User: What surface of the target, a flavin reductase family protein, does this nanobody cover?

Target sequence: MTDMATAPHRDRTGVWRSVAGVSVLTCGAAGQAHGVTVSTLAVASLRPLMVSVALRRGSRGLSALLRCGLFAANGLSDRQAGLARHFARSDRADGWDRPGSAGLCDGRTSCGAPLLRDTVGWLECRVERTIAVGDHELVLARVLAARAGAGPPLLTTADLAPTGVHDADA

Starting nanobody: QVQLVESGGGLVQPGGSLRLSCAASGFTFSEYIMTWVRQAPGKGPEWIAVITSGGTISRTDSTKGRFTISRDNAKNTLYLQMTSLKPEDTALYYCAKGPPYRGKFAYRGPGTQVTVSS

Structure prediction before any mutation:
């Protein structure tokens, strides 16, 4: 049996599900996992298999990815809009993998990236380089592993908060 | 072949300053994330700071802003400006191409020794 890096059919299914819509990028040491919601994850190359994701300069999510070097991209299901909202806020982004913390963690990838449970798929990614694009960094990462999950993906964040508490926060 | 060569280390008194340099060749330096790491005797490596190709910096809290990473893409050179040095900063300092992977770097230099003592 070939390993996952040399079995493109299985890699392709997990990859396309994981980039189909809204994702949460997760990284960090045990008990200190960070998560950030993104809608800009896309396949950037097939050979080698790479993804891109844009993160705002100065954001905690970008700093975490650069510090960790390894992350998972968790494709959310259409029943996980709550997780998308949760990880869109940086003040709630850390420590979600601790025991007793709402049971969000589904272990780690083989290289150690933390995973969210019940997603439609996930990628294990290694950060390689970035490209500065205006007020963002476009992060380029090599896909090391991919797994397909089940269920329909969460396709957009447009209907998560019609008028955000963020805009009315006083 | 990726080559990274550090320089600028040495013996310095507490409170002193040093500027470390890392000369890079064998790759397009301006396109890559670069990292400074240190390793004290008997300890594991400690990530200090990273800088992206566009100049975005992330750094460890343990140096409390005393160390500043920078790069000159025209000269293919990475820098670490260290100030207010303390004896606990004594370590081998090395640069690396890219962020860590499983706590390690595939491409690093041999390092330059920094010794802070009276």
């Amino acid at each position: 049996m070939t390993d996952m890096a040399t079995a493109p059919h299985r890699d392709r299914t997990g990859v396309w599900r994981s980039v189909a819509g809204v994702s949460v990028l997760t990284c960090g040491a045990a008990g200190q996992a960070h998560g950030v919601t993104v809608s800009t994850l896309a396949v950037a190359s097939l050979r080698p298999l790479m993804v891109s994701v844009a993160l705002r300069r100065g954001s905690r999510g970008l700093s975490a990815l650069l510090r960790c070097g390894l992350f998972a991209a968790n494709g959310l299901s259409d029943r996980q809009a709550g997780l998308a909202r949760h990880f869109a806020r940086s003040d709630r982004a850390d420590g979600w993998d601790r025991p007793g913390s709402a049971g969000l963690c589904d272990g780690r990838t083989s290289c150690g990236a933390p995973l969210l449970r019940d997603t439609v798929g996930w990628l294990e990614c290694r950060v390689e380089r970035t490209i500065a694009v205006g007020d963002h960094e476009l992060v380029l990462a090599r896909v090391l592993a991919a797994r397909a999950g089940a269920g329909p993906p969460l396709l957009t964040t447009a209907d998560l908060a019609p008028t955000g508490v963020h805009d009315a926060d006083a | 072949q990726v080559q990274l060569v550090e320089s600028g280390g040495g013996l310095v008194q507490p409170g002193g300053s040093l500027r470390l340099s890392c000369a890079a060749s064998g790759f397009t330096f301006s396109e890559y994330i670069m990292t400074w790491v240190r390793q004290a005797p008997g300890k594991g490596p400690e990530w200090i700071a990273v800088i992206t190709s566009g100049g975005t910096i992330s750094r460890t809290d343990s140096t409390k802003g005393r160390f500043t990473i920078s790069r000159d893409n025209a000269k293919n050179t990475l820098y670490l400006q260290m100030t207010s040095l303390k004896p606990e900063d004594t370590a081998l300092y090395y640069c690396a191409k890219g962020p860590p992977y499983r706590g390690k770097f595939a491409y690093r230099g041999p390092g330059t020794q920094v010794t802070v003592s009276s």

Model: It covers a target helix bearing Ser63, Leu66 and Arg67, nearby loops, and strands bearing Arg126, Arg129 and Glu137, a mix of charged and hydrophobic side chains. Numbering is sequential along each chain and follows no antibody scheme. All structures and outcomes here are computed, with no experiment behind them.

User: Does the P99M mutant show enhanced affinity over the starting design?

Model: No, predicted affinity is diminished. Pro99 in the binder's CDR3 rests against the target's Gly69 and Val127. With methionine, the binder cannot be placed reliably, so there are no new contacts to compare. Proline's rigid ring may help shape the loop. The start remains the working design.

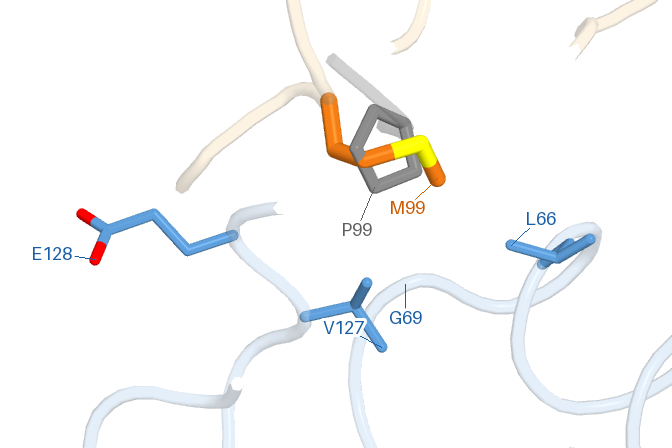
P99M is shown near target Leu66, Gly69 and Val127, with the old side chain gray, the new one orange and target residues blue. Dashes in these pictures mark polar contacts in a single prediction; the text goes by what most predictions agree on, which may be fewer bonds.

User: What is the expected affinity change for S58D/R102P/A106E?

Model: A large predicted increase, making this the working design. In CDR2, Asp58 keeps serine's hydrogen bond to target Ser63 and adds a salt bridge to target Arg67. In CDR3, position 102 trades target Cys111 for Leu70, and Glu106 grazes target Arg126, where alanine had no lasting contact. Binder Pro100 gains contact with target Arg67 and a backbone hydrogen bond to Gly69, though some packing on target Leu66 and Leu144 is lost. Acids plausibly suit this arginine-rich surface, but no single edit can take the credit.

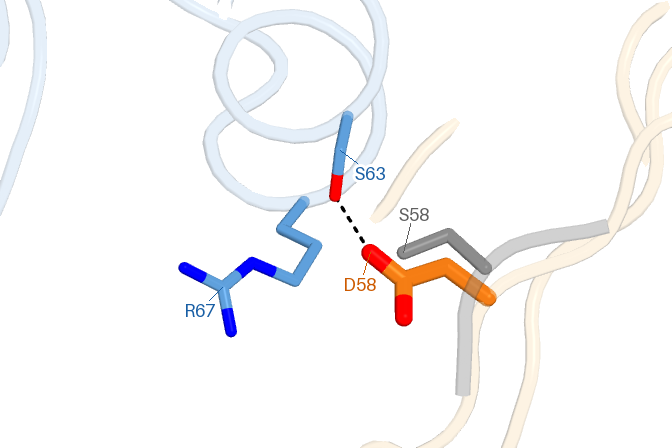
S58D is shown with target Ser63 and Arg67.

User: Suppose Y32N/Y101F were present. Would this become a poorer binder?

Model: Yes, a far poorer one is predicted. In CDR1, Tyr32 lies against target Arg129, a contact the smaller asparagine loses. In CDR3, Phe101 leaves tyrosine's partner, target Arg126, for Cys68, Gly69 and Leu70. Both edits separate an aromatic ring from an arginine, and either could be responsible. Neither is kept.

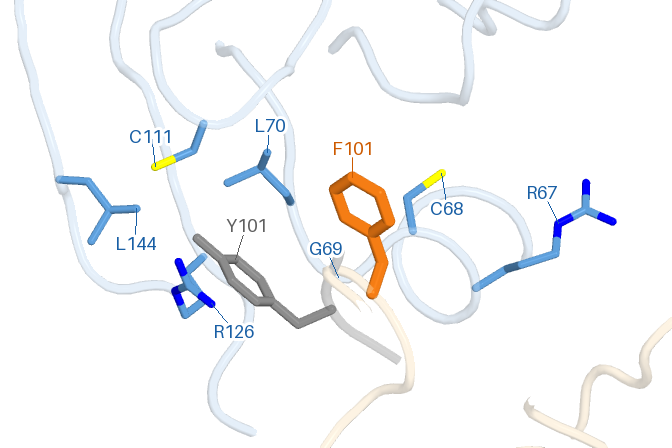
Y101F is shown with target Cys68, Gly69, Leu70 and Arg126.

User: How does T56S/Y101T/K104G change affinity?

Model: It is predicted to lower it sharply. In the working design, CDR2's Thr56 hydrogen-bonds to target Glu137, CDR3's Tyr101 leans on target Arg126, and binder Lys104 has no stable partner. The mutant yields no dependable bound structure. Losing the ring or loosening CDR3 with glycine might matter, but the contacts cannot settle it.

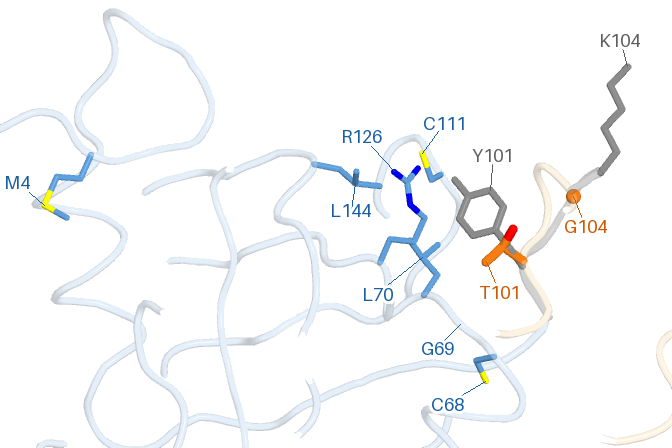
Y101T/K104G is shown with target Leu70, Arg126 and Leu144.

User: Predict the consequence of P100N/E106A for target engagement.

Model: Weaker engagement is expected. In CDR3, Pro100 meets target Arg67 and bonds to the backbone of Gly69, whereas asparagine only brushes target Cys68. Binder Ala106 loses glutamate's light touch on target Arg126. Although binder Tyr101 picks up target Val127, the loop may be less well positioned without proline. The working design stands.

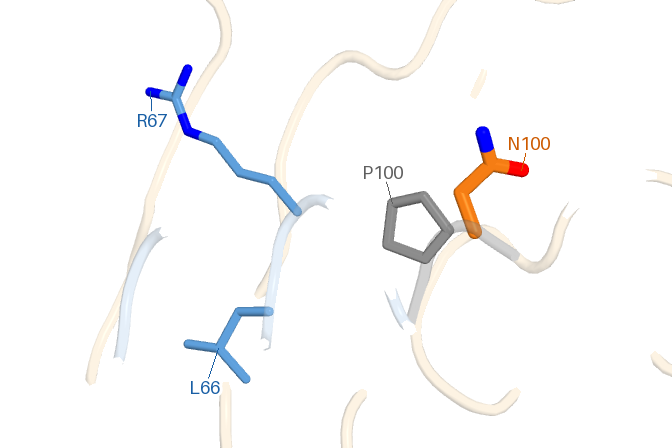
P100N is shown with target Leu66 and Arg67.

User: Can you tell me whether T56Y damages the interface?

Model: No damage is predicted: it likely benefits binding, and it joins the working design. Threonine's hydrogen bond to target Glu137 gives way to a CDR2 ring lying against target Arg57, Gly58, Leu62 and Leu66, with a hydrogen bond to the Gly58 backbone. Covering this partly hydrophobic patch apparently outweighs the losses, which include binder Pro100's bond to target Gly69 and binder Ile33's contact with target Thr130.

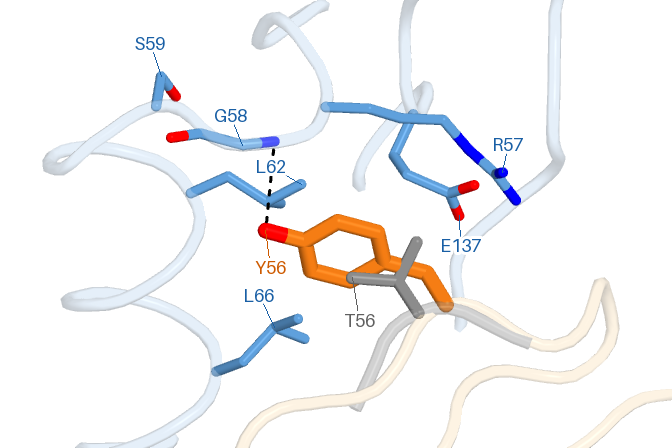
T56Y is shown with target Arg57, Gly58, Leu62, Leu66 and Glu137.

User: Does E31R/Y56D show enhanced affinity over the working design?

Model: No, predicted affinity is greatly diminished, and no trustworthy complex emerges. CDR1's Glu31 forms a salt bridge with target Arg129, which arginine would likely repel. Binder Asp56 removes the ring and may put negative charge near target Glu137. Either edit could explain the result.

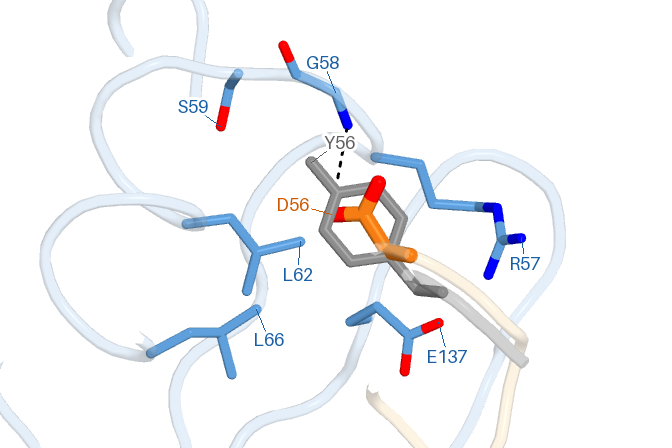
Y56D is shown with target Arg57, Leu62, Leu66 and Glu137.

User: What affinity change is expected for Y56S/D58Y/P102G?

Model: A large computed decrease. Of tyrosine's partners, binder Ser56 retains only target Arg57. Binder Tyr58 reaches the target's Gly58 backbone, Ser63 and Leu66, but gives up the Arg67 salt bridge, while binder Gly102 loses target Leu70. Hydrogen bonds from binder Arg59 to target Arg67 and from binder Tyr101 to target Val127 also disappear. A ring at 58 seems unable to make up for all this.

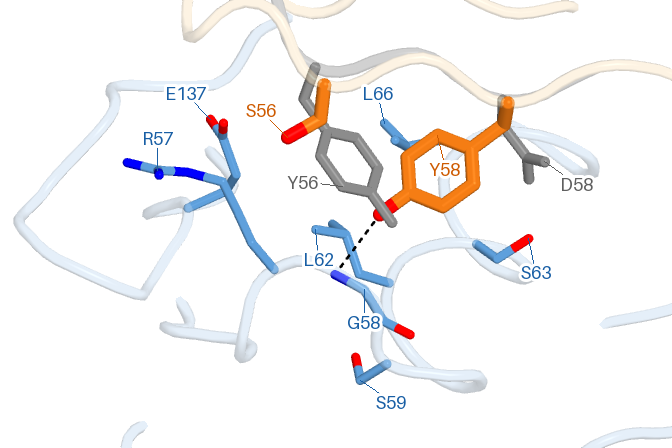
Y56S/D58Y is shown with target Arg57, Gly58, Ser63 and Leu66.

User: Suppose D58S/P102A/E106A were present. Would binding be poorer?

Model: Yes, it is modelled as poorer. Binder Ser58 only skims target Ser63 and loses the salt bridge to Arg67, and binder Arg59's backbone bond to that arginine goes too. Binder Ala102 loses target Leu70, which binder Tyr101 picks up. Position 106 has no persistent contact either way, so the other edits are likelier causes.

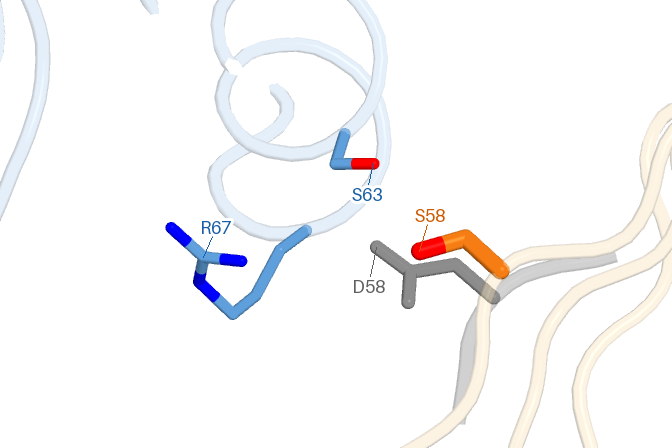
D58S is shown with target Ser63 and Arg67.

User: How does P102R/Y107F change affinity?

Model: It is predicted to raise it, and both edits enter the working design. The restored CDR3 Arg102 touches target Cys111 in place of proline's Leu70, while binder position 107 makes no steady contact before or after. Elsewhere, binder Val50 gains target Leu66, binder Thr52 bonds to target Glu137, and binder Tyr101 exchanges target Gly69 and Val127 for Leu144. The gain may reflect this wider resettling, and cannot be assigned to either edit.

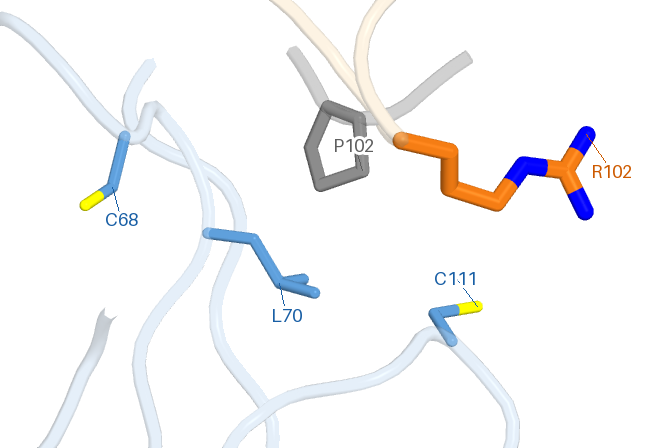
P102R is shown with target Cys68, Leu70 and Cys111.

User: Predict the consequence of D58S alone for engagement.

Model: Weaker engagement is predicted, so binder Asp58 stays. Serine still hydrogen-bonds to target Ser63, but target Arg67 loses both its salt bridge and its bond to the backbone of binder Arg59. This isolated edit suggests that the negative charge supplies something a neutral hydroxyl cannot.

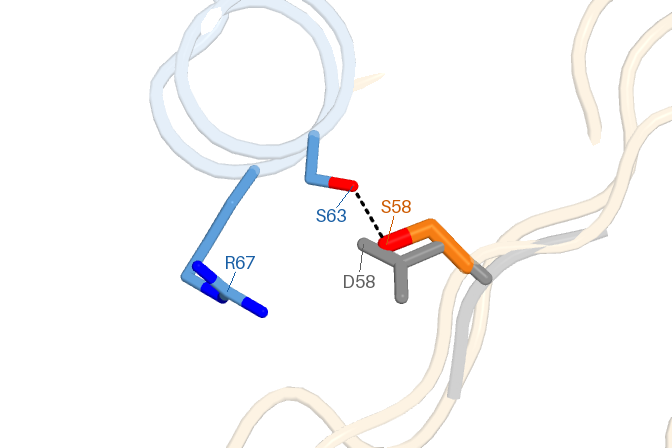
D58S is shown beside target Ser63 and Arg67.

User: Can you tell me whether Y56F/D58L/R102K damages the interface?

Model: Yes, predicted binding suffers badly. Binder Phe56 keeps most of the ring's packing but loses target Glu137 and the hydrogen bond to Gly58. Binder Leu58 touches target Ser63 with none of aspartate's polar bonds, and binder Arg59 lets go of target Arg67. Binder Lys102 still meets target Cys111, so the lost CDR2 bonds are the likelier cause.

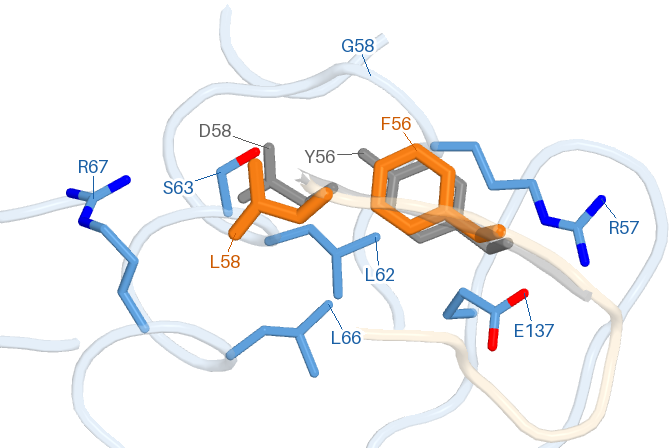
Y56F/D58L is shown with target Gly58, Ser63, Arg67 and Glu137.

User: Does Y56F/D58S show enhanced affinity over the working design?

Model: No, computed affinity is diminished. Binder Phe56 covers the same target residues as tyrosine but has no hydroxyl for the backbone of target Gly58. Binder Ser58 holds target Ser63 without bridging to Arg67. Since D58S alone is already unfavorable, the hydroxyl's own worth remains uncertain.

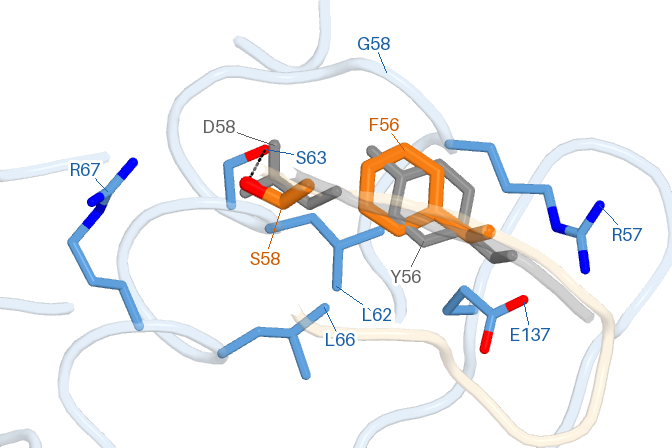
Y56F/D58S is shown with target Gly58, Leu62, Ser63 and Arg67.

User: What is the expected affinity change for Y56T?

Model: A large predicted decrease. Binder Thr56 hydrogen-bonds to target Arg57 and Glu137, but gives up tyrosine's contacts with target Gly58, Leu62 and Leu66. Polar bonds from a short side chain seem a poor replacement for a ring covering the leucines, in agreement with T56Y.

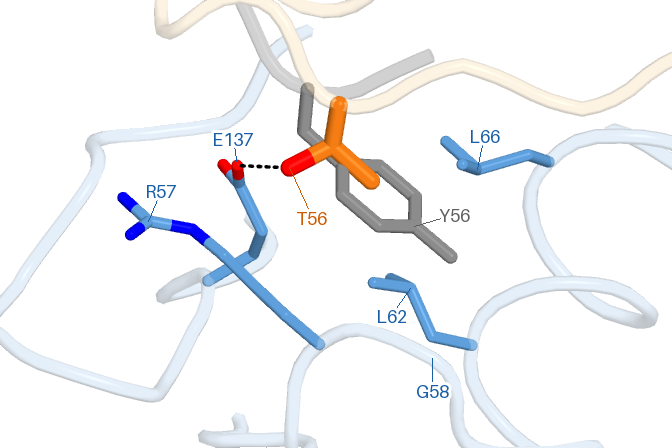
Y56T is shown with target Arg57, Gly58, Leu62, Leu66 and Glu137.

User: Suppose R59E/P100H were present. Would this be a poorer binder?

Model: Yes, a much poorer one is expected. In CDR2, Glu59 keeps arginine's backbone bond to target Arg67. In CDR3, His100 only grazes target Arg67, Cys68 and Gly69, where proline sits firmly against Arg67. Binder Thr52 also loses its bond to target Glu137. Removing proline may unsettle the loop, as with P100N, though the charge reversal could contribute. Neither edit is kept.

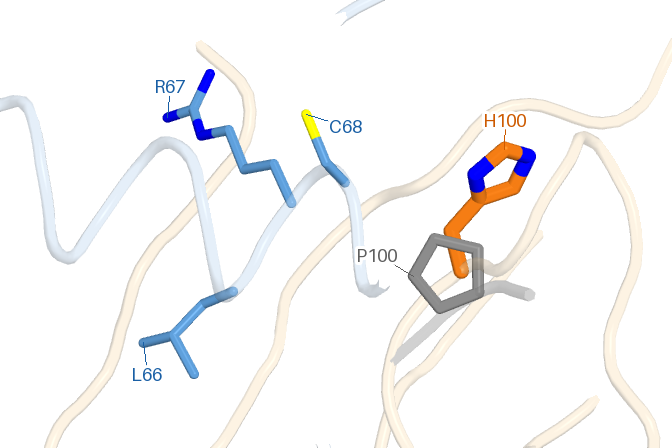
P100H is shown with target Leu66, Arg67 and Cys68.

User: Which design is best overall, and what does this target want?

Model: The best carries T56Y/S58D/A106E/Y107F, with position 102 back at its original arginine. It is predicted to bind far better than the start, with a confidently modelled interface.

Final sequence: QVQLVESGGGLVQPGGSLRLSCAASGFTFSEYIMTWVRQAPGKGPEWIAVITSGGYIDRTDSTKGRFTISRDNAKNTLYLQMTSLKPEDTALYYCAKGPPYRGKFEFRGPGTQVTVSS

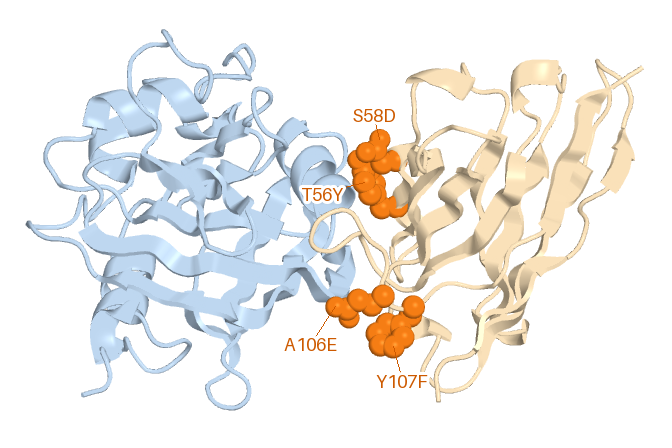
The whole final complex is shown with the target pale blue, the binder pale orange and the side chains that differ from the start as orange spheres.

The predictions most clearly favor two CDR2 side chains: tyrosine at 56, covering target Leu62 and Leu66 while bonding to the Gly58 backbone, and aspartate at 58, pairing with target Ser63 and Arg67. Around them, binder Trp47, Val50 and Thr52 lie against the helix, and binder Ser53 bonds to the backbone of target Thr130.

They also favor proline at binder position 99. With less certainty, because those edits come in groups, they favor the binder's Pro100, Tyr101 and Arg102, along with Glu31 and Glu106, which form salt bridges with target Arg129 and Arg126 in the final model. Binder Phe107 has no demonstrated role of its own.

The predictions disfavor short side chains at binder position 56, uncharged ones at 58, replacing the prolines at 99 and 100, and probably positive charge facing target Arg129.